A nanobody against a Halobacterial output domain-containing protein from Marivita

The surface covered by the binder was a stretch of beta strands and adjoining loops, with a little helix alongside, on a Halobacterial output domain-containing protein from Marivita. The binder was a nanobody, whose three variable loops are called CDR1, CDR2 and CDR3. All structures and binding outcomes described here were computed, and none was measured in an assay.

Target sequence: MSECARTPVETSRCVIEAILRDLSDTYTGLDGGGIASITQDATWKYTVAIAREERLDLITYTVVLHDDGMVEITDRAKSTKSY

Starting nanobody: QVQLQESGGGLVQAGGSLRLSCAASGSTVSLYSVTWYRQAPGKQREWVATMASNGDTVYASSVEGRFTLSRDNAKNTVYLQMNSLKPEDTAVYYCNLYRNGVQYWGQGTQVTVSS

Here is the predicted structure of the unmutated complex.
């Protein structure tokens, strides 16, 4: 059983790990940028900013943490932010 | 052993309201994460909303502000109140109970929103 629900830090670790795995599946080539930030916008909403040459790619994840510690990504919203 | 019965679907005009019910038997609904999904013909199943066992709720952006989850423990039932309905809400709605790696599904209830 995952220990993701034991403490807020463990919850954050598990959520961030799930997001990183999802990004790895989505950004499979070397032409993606690195992560500039991960921001918690609300209890179960996180925005990842990926640095590109002249813009940020923003991916906002909605996640659900189930009682057994399983993290489910339920939505992804993509946008961009120019400099 | 755990069984779910969705109900409350039907035909409604745009702007109208419906309340869907997910009644559980064989276990206590408050022990589960309860999720509504929907599926329109020819489309992939879409997550709509989840109520965690502690009562916390989260909604898809397409329904936030219009749909509300609630739970009546005495009736062992979770409700989805759907207001300001749009034709794009037309789908079969499914209730899902999740706990400890085990899921239970209902058979679905049809919601049709006419313009």
């Amino acid at each position: 059983m995952s220990e993701c629900a034991r403490t807020p830090v463990e919850t954050s670790r598990c959520v961030i790990e799930a997001i990183l795995r999802d990004l790895s599946d989505t950004y499979t080539g070397l032409d993606g940028g690195g992560i500039a930030s991960i921001t918690q916008d609300a209890t179960w909403k996180y925005t990842v900013a990926i640095a590109r040459e002249e813009r940020l790619d923003l991916i906002t994840y909605t996640v659900v943490l189930h009682d057994d510690g399983m993290v489910e990504i339920t939505d992804r919203a993509k946008s961009t932010k120019s400099y | 052993q755990v069984q779910l019965q969705e109900s409350g679907g039907g035909l409604v005009q745009a702007g109208g309201s419906l309340r869907l019910s997910c009644a559980a038997s064989g276990s206590t609904v408050s022990l589960y994460s309860v999720t509504w999904y929907r599926q329109a013909p020819g489309k992939q199943r879409e997550w709509v909303a989840t109520m965690a066992s502690n009562g916390d709720t989260v909604y898809a952006s397409s329904v936030e502000g219009r749909f509300t989850l609630s739970r009546d423990n005495a009736k062992n039932t979770v409700y989805l109140q759907m207001n300001s309905l749009k034709p794009e809400d037309t789908a079969v709605y499914y209730c899902n109970l999740y706990r400890n790696g085990v899921q239970y599904w209902g058979q679905g209830t049809q919601v049709t929103v006419s313009s």

Residues are numbered sequentially along each chain, without an antibody numbering scheme. Each trial edited the best design so far, called the reference, and was compared with it.

The first trial made the edit S53->F in CDR2. The starting design had no reliable pose, so the serine had no assignable contacts. With this edit included, the binder was predicted to outbind the reference by a wide margin. A defined complex emerged, with F53 lying against target L65, H66 and D67. The broad ring probably supplied a nonpolar anchor that serine could not. The variant became the reference.

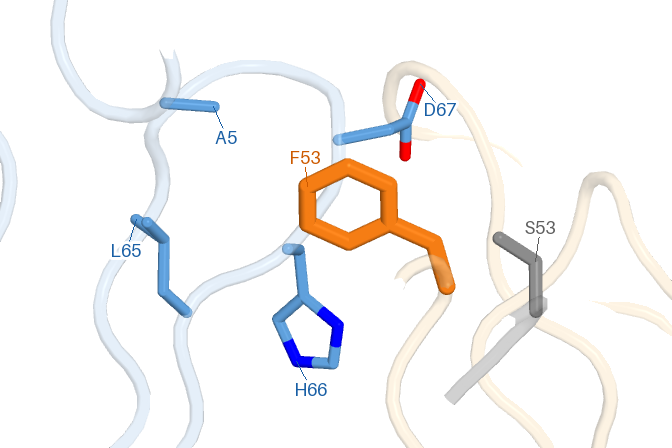
S53->F beside target L65, H66 and D67, with the old side chain in gray, the new one in orange and target residues in blue. These views use one predicted model apiece and draw its polar contacts as dashes; some don't hold up in repeat predictions, and the text doesn't count them.

The next trial tested T50->M in CDR2, where threonine rested on target V64. Computationally, this binder bound very unfavorably compared with the reference. No dependable pose remained. Methionine may have been too long for a space that suited a short, branched side chain, and T50 was kept.

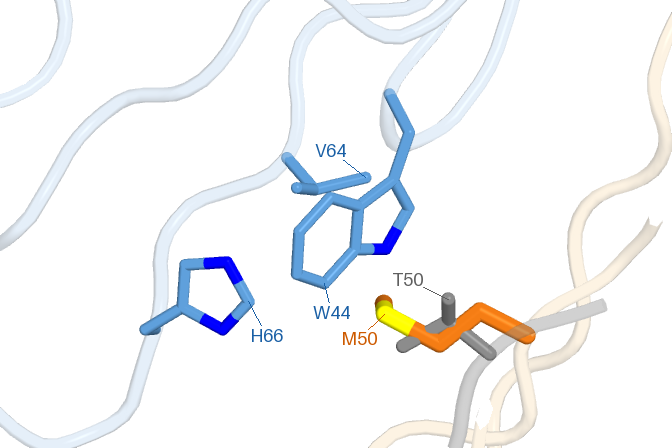
T50->M with target W44, V64 and H66.

In CDR3, G101->R replaced a glycine whose backbone hydrogen-bonded to target D68. The predicted verdict for binding was essentially no change. Arginine kept the backbone bond and added a salt bridge to D68, but an exposed ion pair may barely repay the cost of shedding water and fixing a flexible side chain. The edit was not adopted.

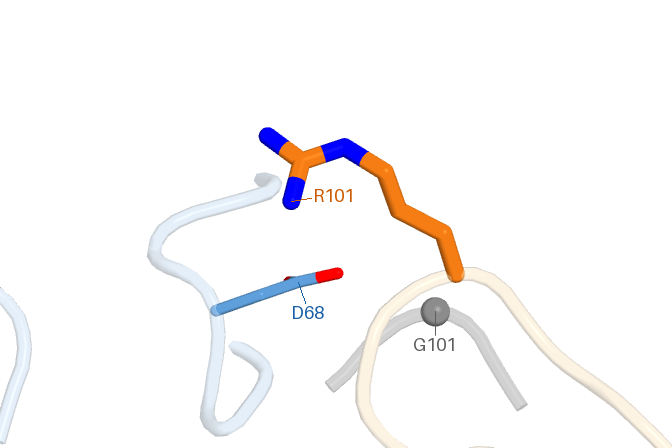
G101->R with target D68.

F53->Y, D56->W, Y98->N and N100->T were then tried together. In CDR2, F53 lay on target L65, H66 and D67, and D56 touched and hydrogen-bonded to target W44. In CDR3, Y98 packed against target H66, D68 and M70 and hydrogen-bonded to D68, while the N100 backbone bonded to target D67. The set was predicted to reduce affinity sharply relative to the reference. The pose became uncertain, perhaps through losing the ring at 98 or crowding W44, though no single edit could be blamed. All were discarded.

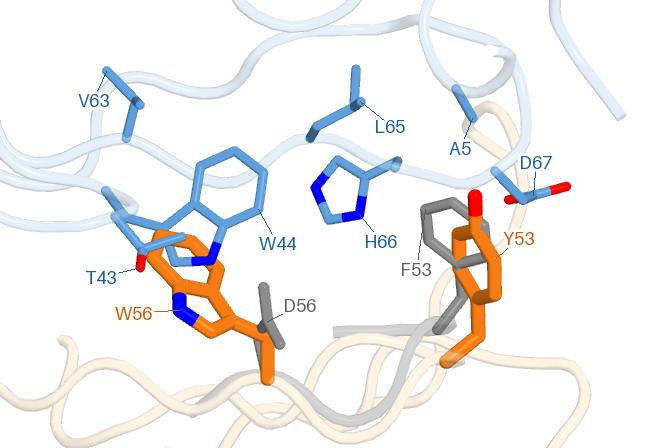
D56->W and F53->Y, laid onto the reference pose, with target W44, L65, H66 and D67.

Another trial combined A52->L, F53->V, R99->E and G101->Q. Binder A52 grazed target V64 and L65 beside the F53 contact, R99 grazed target D67, and G101 made its backbone bond to target D68. The variant's predicted binding was judged far worse than that of the reference. It had no trustworthy pose. Removing the ring at 53 and bringing glutamate near two target aspartates were both plausible causes, and the reference stood.

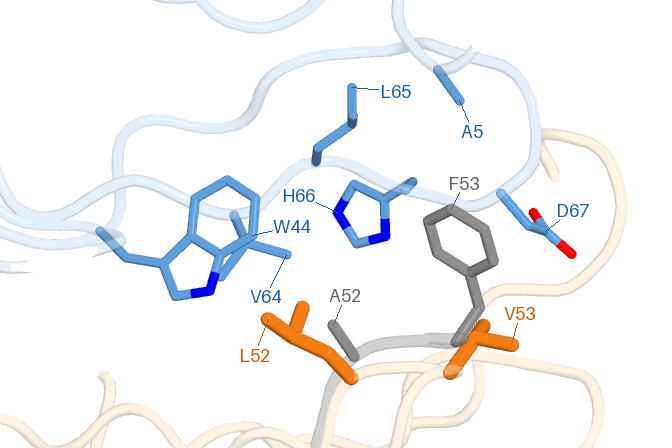
F53->V and A52->L with target W44, V64, L65, H66 and D67.

The edit S33->D altered a CDR1 serine that hydrogen-bonded to target H66. With aspartate there, the binder was expected to fall far short of the reference. It no longer settled into a clear position. A carboxylate is costly to bury and would have sat near target D67, so a small neutral hydroxyl probably fitted better. S33 stayed.

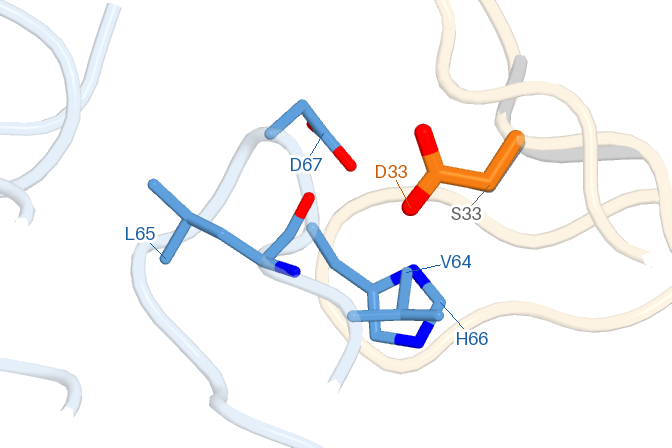
S33->D, laid onto the reference pose, with target V64, L65, H66 and D67.

N100->Y changed the CDR3 residue whose backbone bonded to target D67. In the calculation, this variant bound much less favorably than the reference, and its placement was unresolved. A backbone bond alone did not explain such sensitivity, although the bulky ring may have crowded the target or reshaped the loop. The edit was dropped.

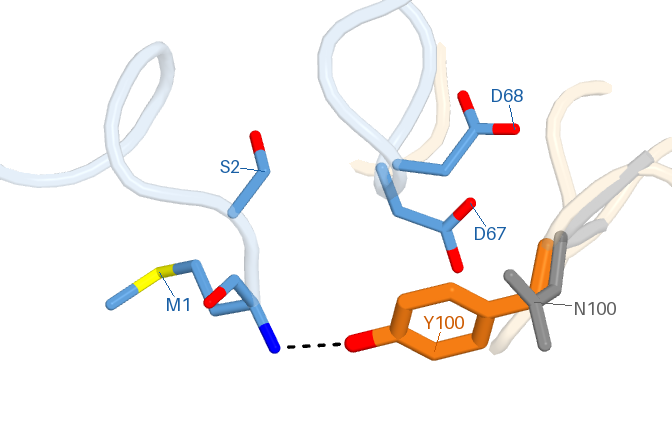
N100->Y with target M1, S2, D67 and D68.

S33->L, T50->W, N54->M and Y98->R came as a group. Binder S33 bonded to target H66, T50 rested on target V64, N54 in CDR2 brushed target W44, and Y98 lay across target H66, D68 and M70. The computed verdict was severe impairment. No reliable complex formed. Larger side chains at 33 and 50 might have obstructed the approach, but their effects could not be separated from the others, and none was retained.

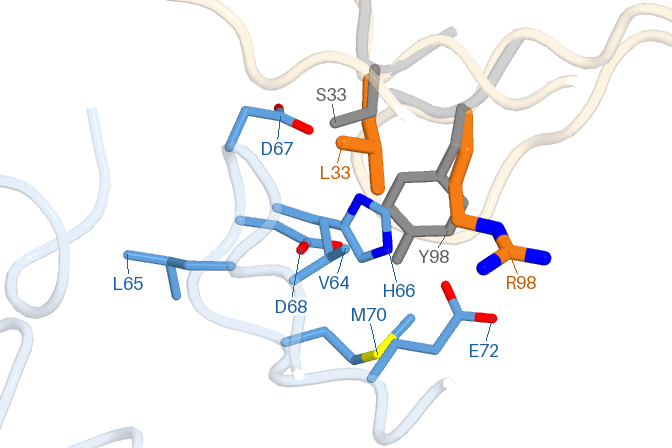
Y98->R and S33->L, laid onto the reference pose, with target H66, D67, D68 and M70.

The following trial introduced L31->S, A52->M, Y98->W and Q103->R. Neither L31 in CDR1 nor Q103 in CDR3 touched the target consistently. Binder A52 made glancing contact with target V64 and L65, and Y98 had its packing and its bond to target D68. Together the edits were predicted to enhance affinity over the reference. Binder M52 now packed against target W44 and V64, R103 formed a salt bridge with target E72, and S31 brushed target D67, while W98 reproduced the tyrosine's contacts. Fuller nonpolar packing and the new ion pair were likely contributors, though neither was isolated. All four edits were carried forward.

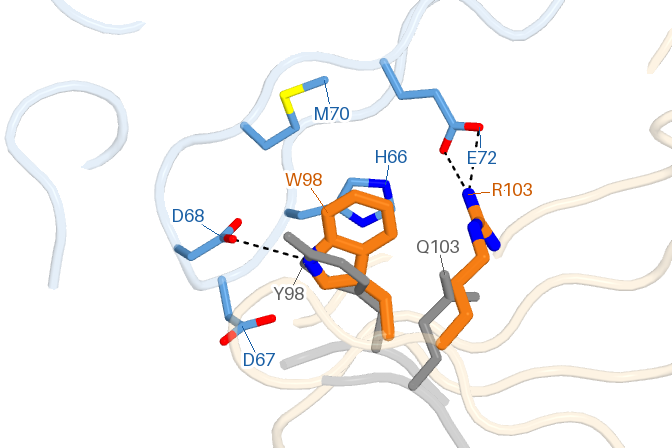
Y98->W and Q103->R with target H66, D68, M70 and E72.

F53->L, D56->L, V58->Y and G101->N were tested next. Binder F53 covered target L65, H66 and D67, D56 bonded to target W44, V58 in CDR2 touched target W44 and T62, and G101 bonded to target D68. Modelled binding was judged far worse than that of the new reference. The pose was lost, possibly because CDR2 gave up the ring at 53 and a hydrogen bond while gaining bulk at 58. The cause remained unassigned, and the set was rejected.

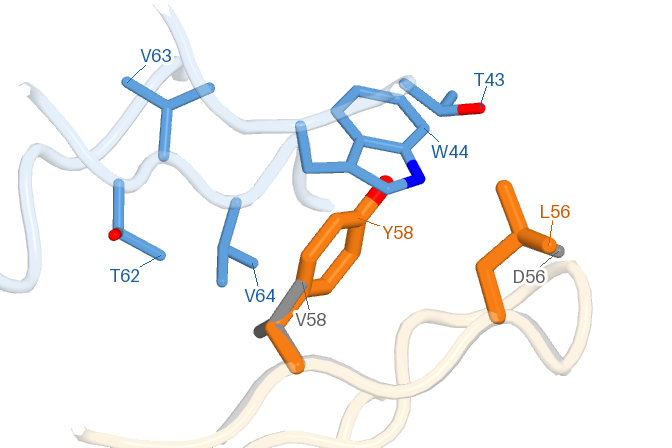
V58->Y and D56->L, laid onto the reference pose, with target W44, T62 and V64.

V102->E changed a CDR3 residue with no lasting target contact. With this edit, the binder was predicted to track the reference closely. Glutamate found no steady partner either, which suggested that this side chain lay outside the interface. The reference kept V102.

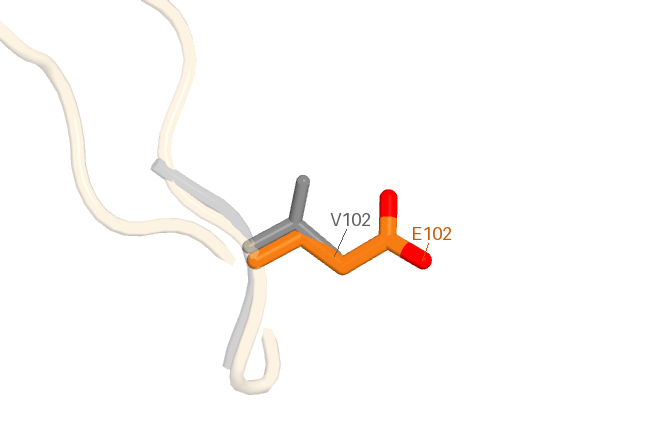
V102->E, with no target residue near enough to be drawn.

W98->Y restored tyrosine where tryptophan packed against target H66, D68 and M70 and bonded to D68. Computationally, this binder compared favorably with the reference. Tyrosine made the same contacts, while packing against target D67 passed from binder Y32 to binder R99. The smaller ring may have let CDR3 seat better, though the contacts gave no clear explanation. The variant became the reference, and the result implied that the earlier gain had come from among S31, M52 and R103.

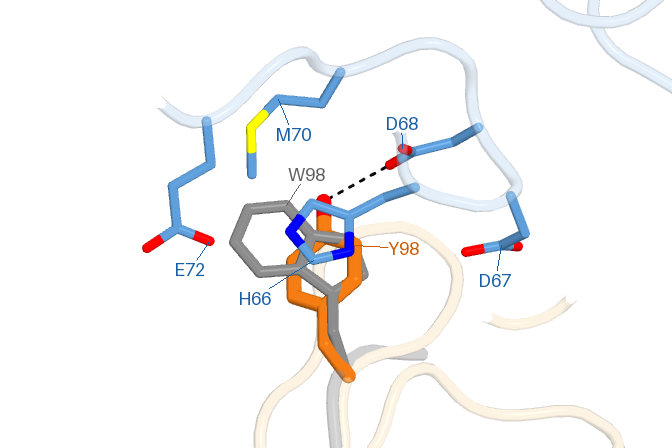
W98->Y with target H66, D67, D68, M70 and E72.

Y98->F removed only the hydroxyl from the tyrosine that packed against target H66, D68 and M70 and bonded to D68. The predicted verdict was impairment. Phenylalanine still lay on H66 and M70 but lost both the packing and the hydrogen bond with D68. Tyrosine and tryptophan can each donate such a bond, so this site appeared to prefer a ring bearing a donor. Y98 was retained.

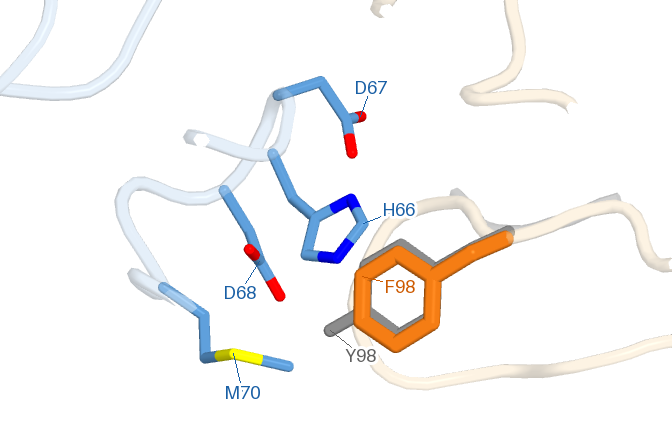
Y98->F with target H66, D67, D68 and M70.

N100->S shortened the residue whose backbone bonded to target D67. It was predicted to leave affinity about level with the reference. Serine kept that bond and added another to D67, which may simply have replaced a bond to water. Set beside the tyrosine result, this suggested that compact polar residues fitted here. The reference was unchanged.

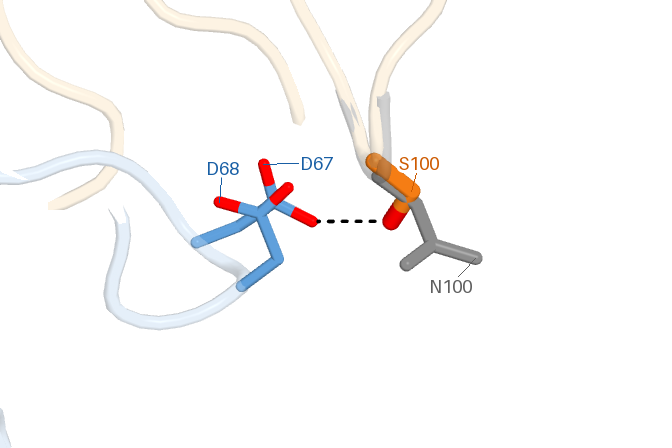
N100->S with target D67 and D68.

S33->K, M52->G, F53->Y and Y98->F were applied together. Binder S33 bonded to target H66, M52 rested on target W44 and V64, F53 covered target L65, H66 and D67, and Y98 packed and bonded at target D68. Predicted binding was judged far worse than that of the reference. No clear pose survived. F98 alone had done less harm, so the other edits probably added to the damage, perhaps through crowding at 33 or lost packing at 52. None was kept.

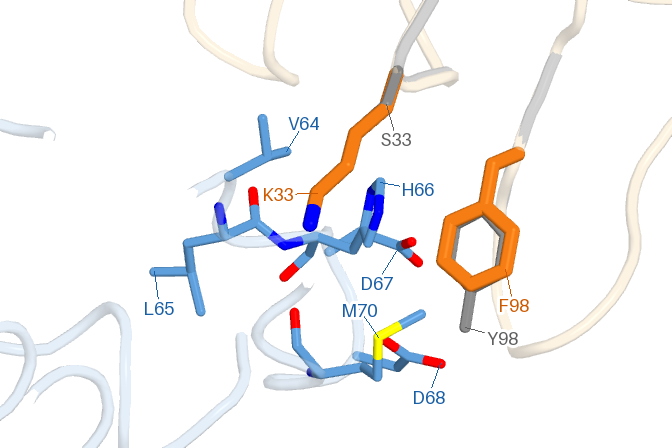
Y98->F and S33->K, laid onto the reference pose, with target H66, D67, D68 and M70.

A further trial combined F53->Q, V58->M, R99->H and R103->A. Besides the F53 contact with target L65, H66 and D67, binder V58 touched target W44, R99 lay against target D67, and R103 paired with target E72. With these edits, the binder was expected to underperform the reference greatly. Its position could not be established. Losing the ring and both arginines near acidic residues offered a plausible explanation, without singling out any edit. The set was discarded.

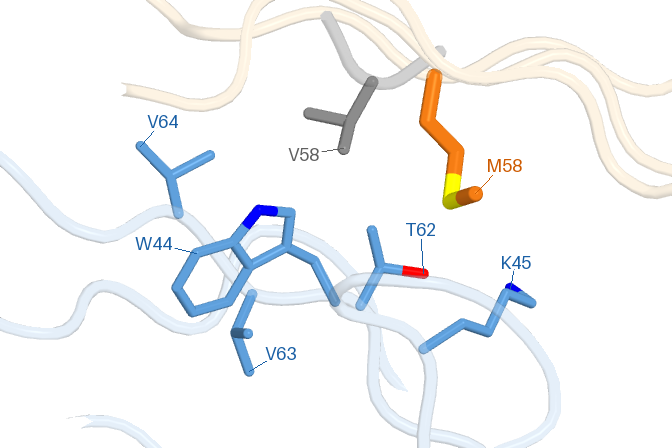
V58->M with target W44, K45, T62 and V64.

The best design overall was the one obtained with W98->Y. It differed from the start by L31->S, A52->M, S53->F and Q103->R, had a confidently modelled interface, and was predicted to bind far better.

Final nanobody: QVQLQESGGGLVQAGGSLRLSCAASGSTVSSYSVTWYRQAPGKQREWVATMMFNGDTVYASSVEGRFTLSRDNAKNTVYLQMNSLKPEDTAVYYCNLYRNGVRYWGQGTQVTVSS

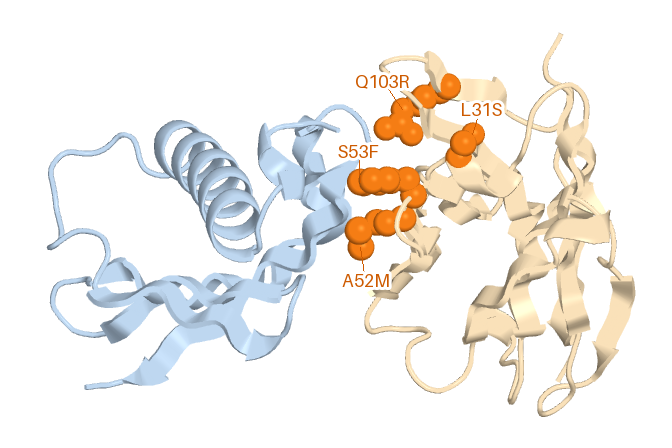
The final complex, with the target in pale blue, the binder in pale orange and side chains that differ from the start as orange spheres.

On this target, the predictions favored two aromatic anchors: phenylalanine at binder position 53 against target L65, H66 and D67, and tyrosine at 98 across target H66 and M70, with a hydrogen bond to D68. Other residues at 53 replaced phenylalanine only within groups of edits, all of which fared badly. Target W44 and V64 were covered by binder T50, M52, D56 and V58, a mostly nonpolar patch with one hydrogen bond from D56. In the framework, never edited, binder W47 lay on target T62, T74 and D75, and binder E64 paired with target K45.

The predictions also favored a small hydroxyl at binder 33 for target H66, and a compact polar residue at 100, whose backbone joined that of 101 in holding target D67 and D68. Binder R99 and R103 complemented target D67 and E72, although neither was tested alone. The changes to avoid were a long side chain at 50, negative charge at 33, a bulky ring at 100 and loss of the donor at 98. Extra polar contacts at 100 and 101 brought no computed gain.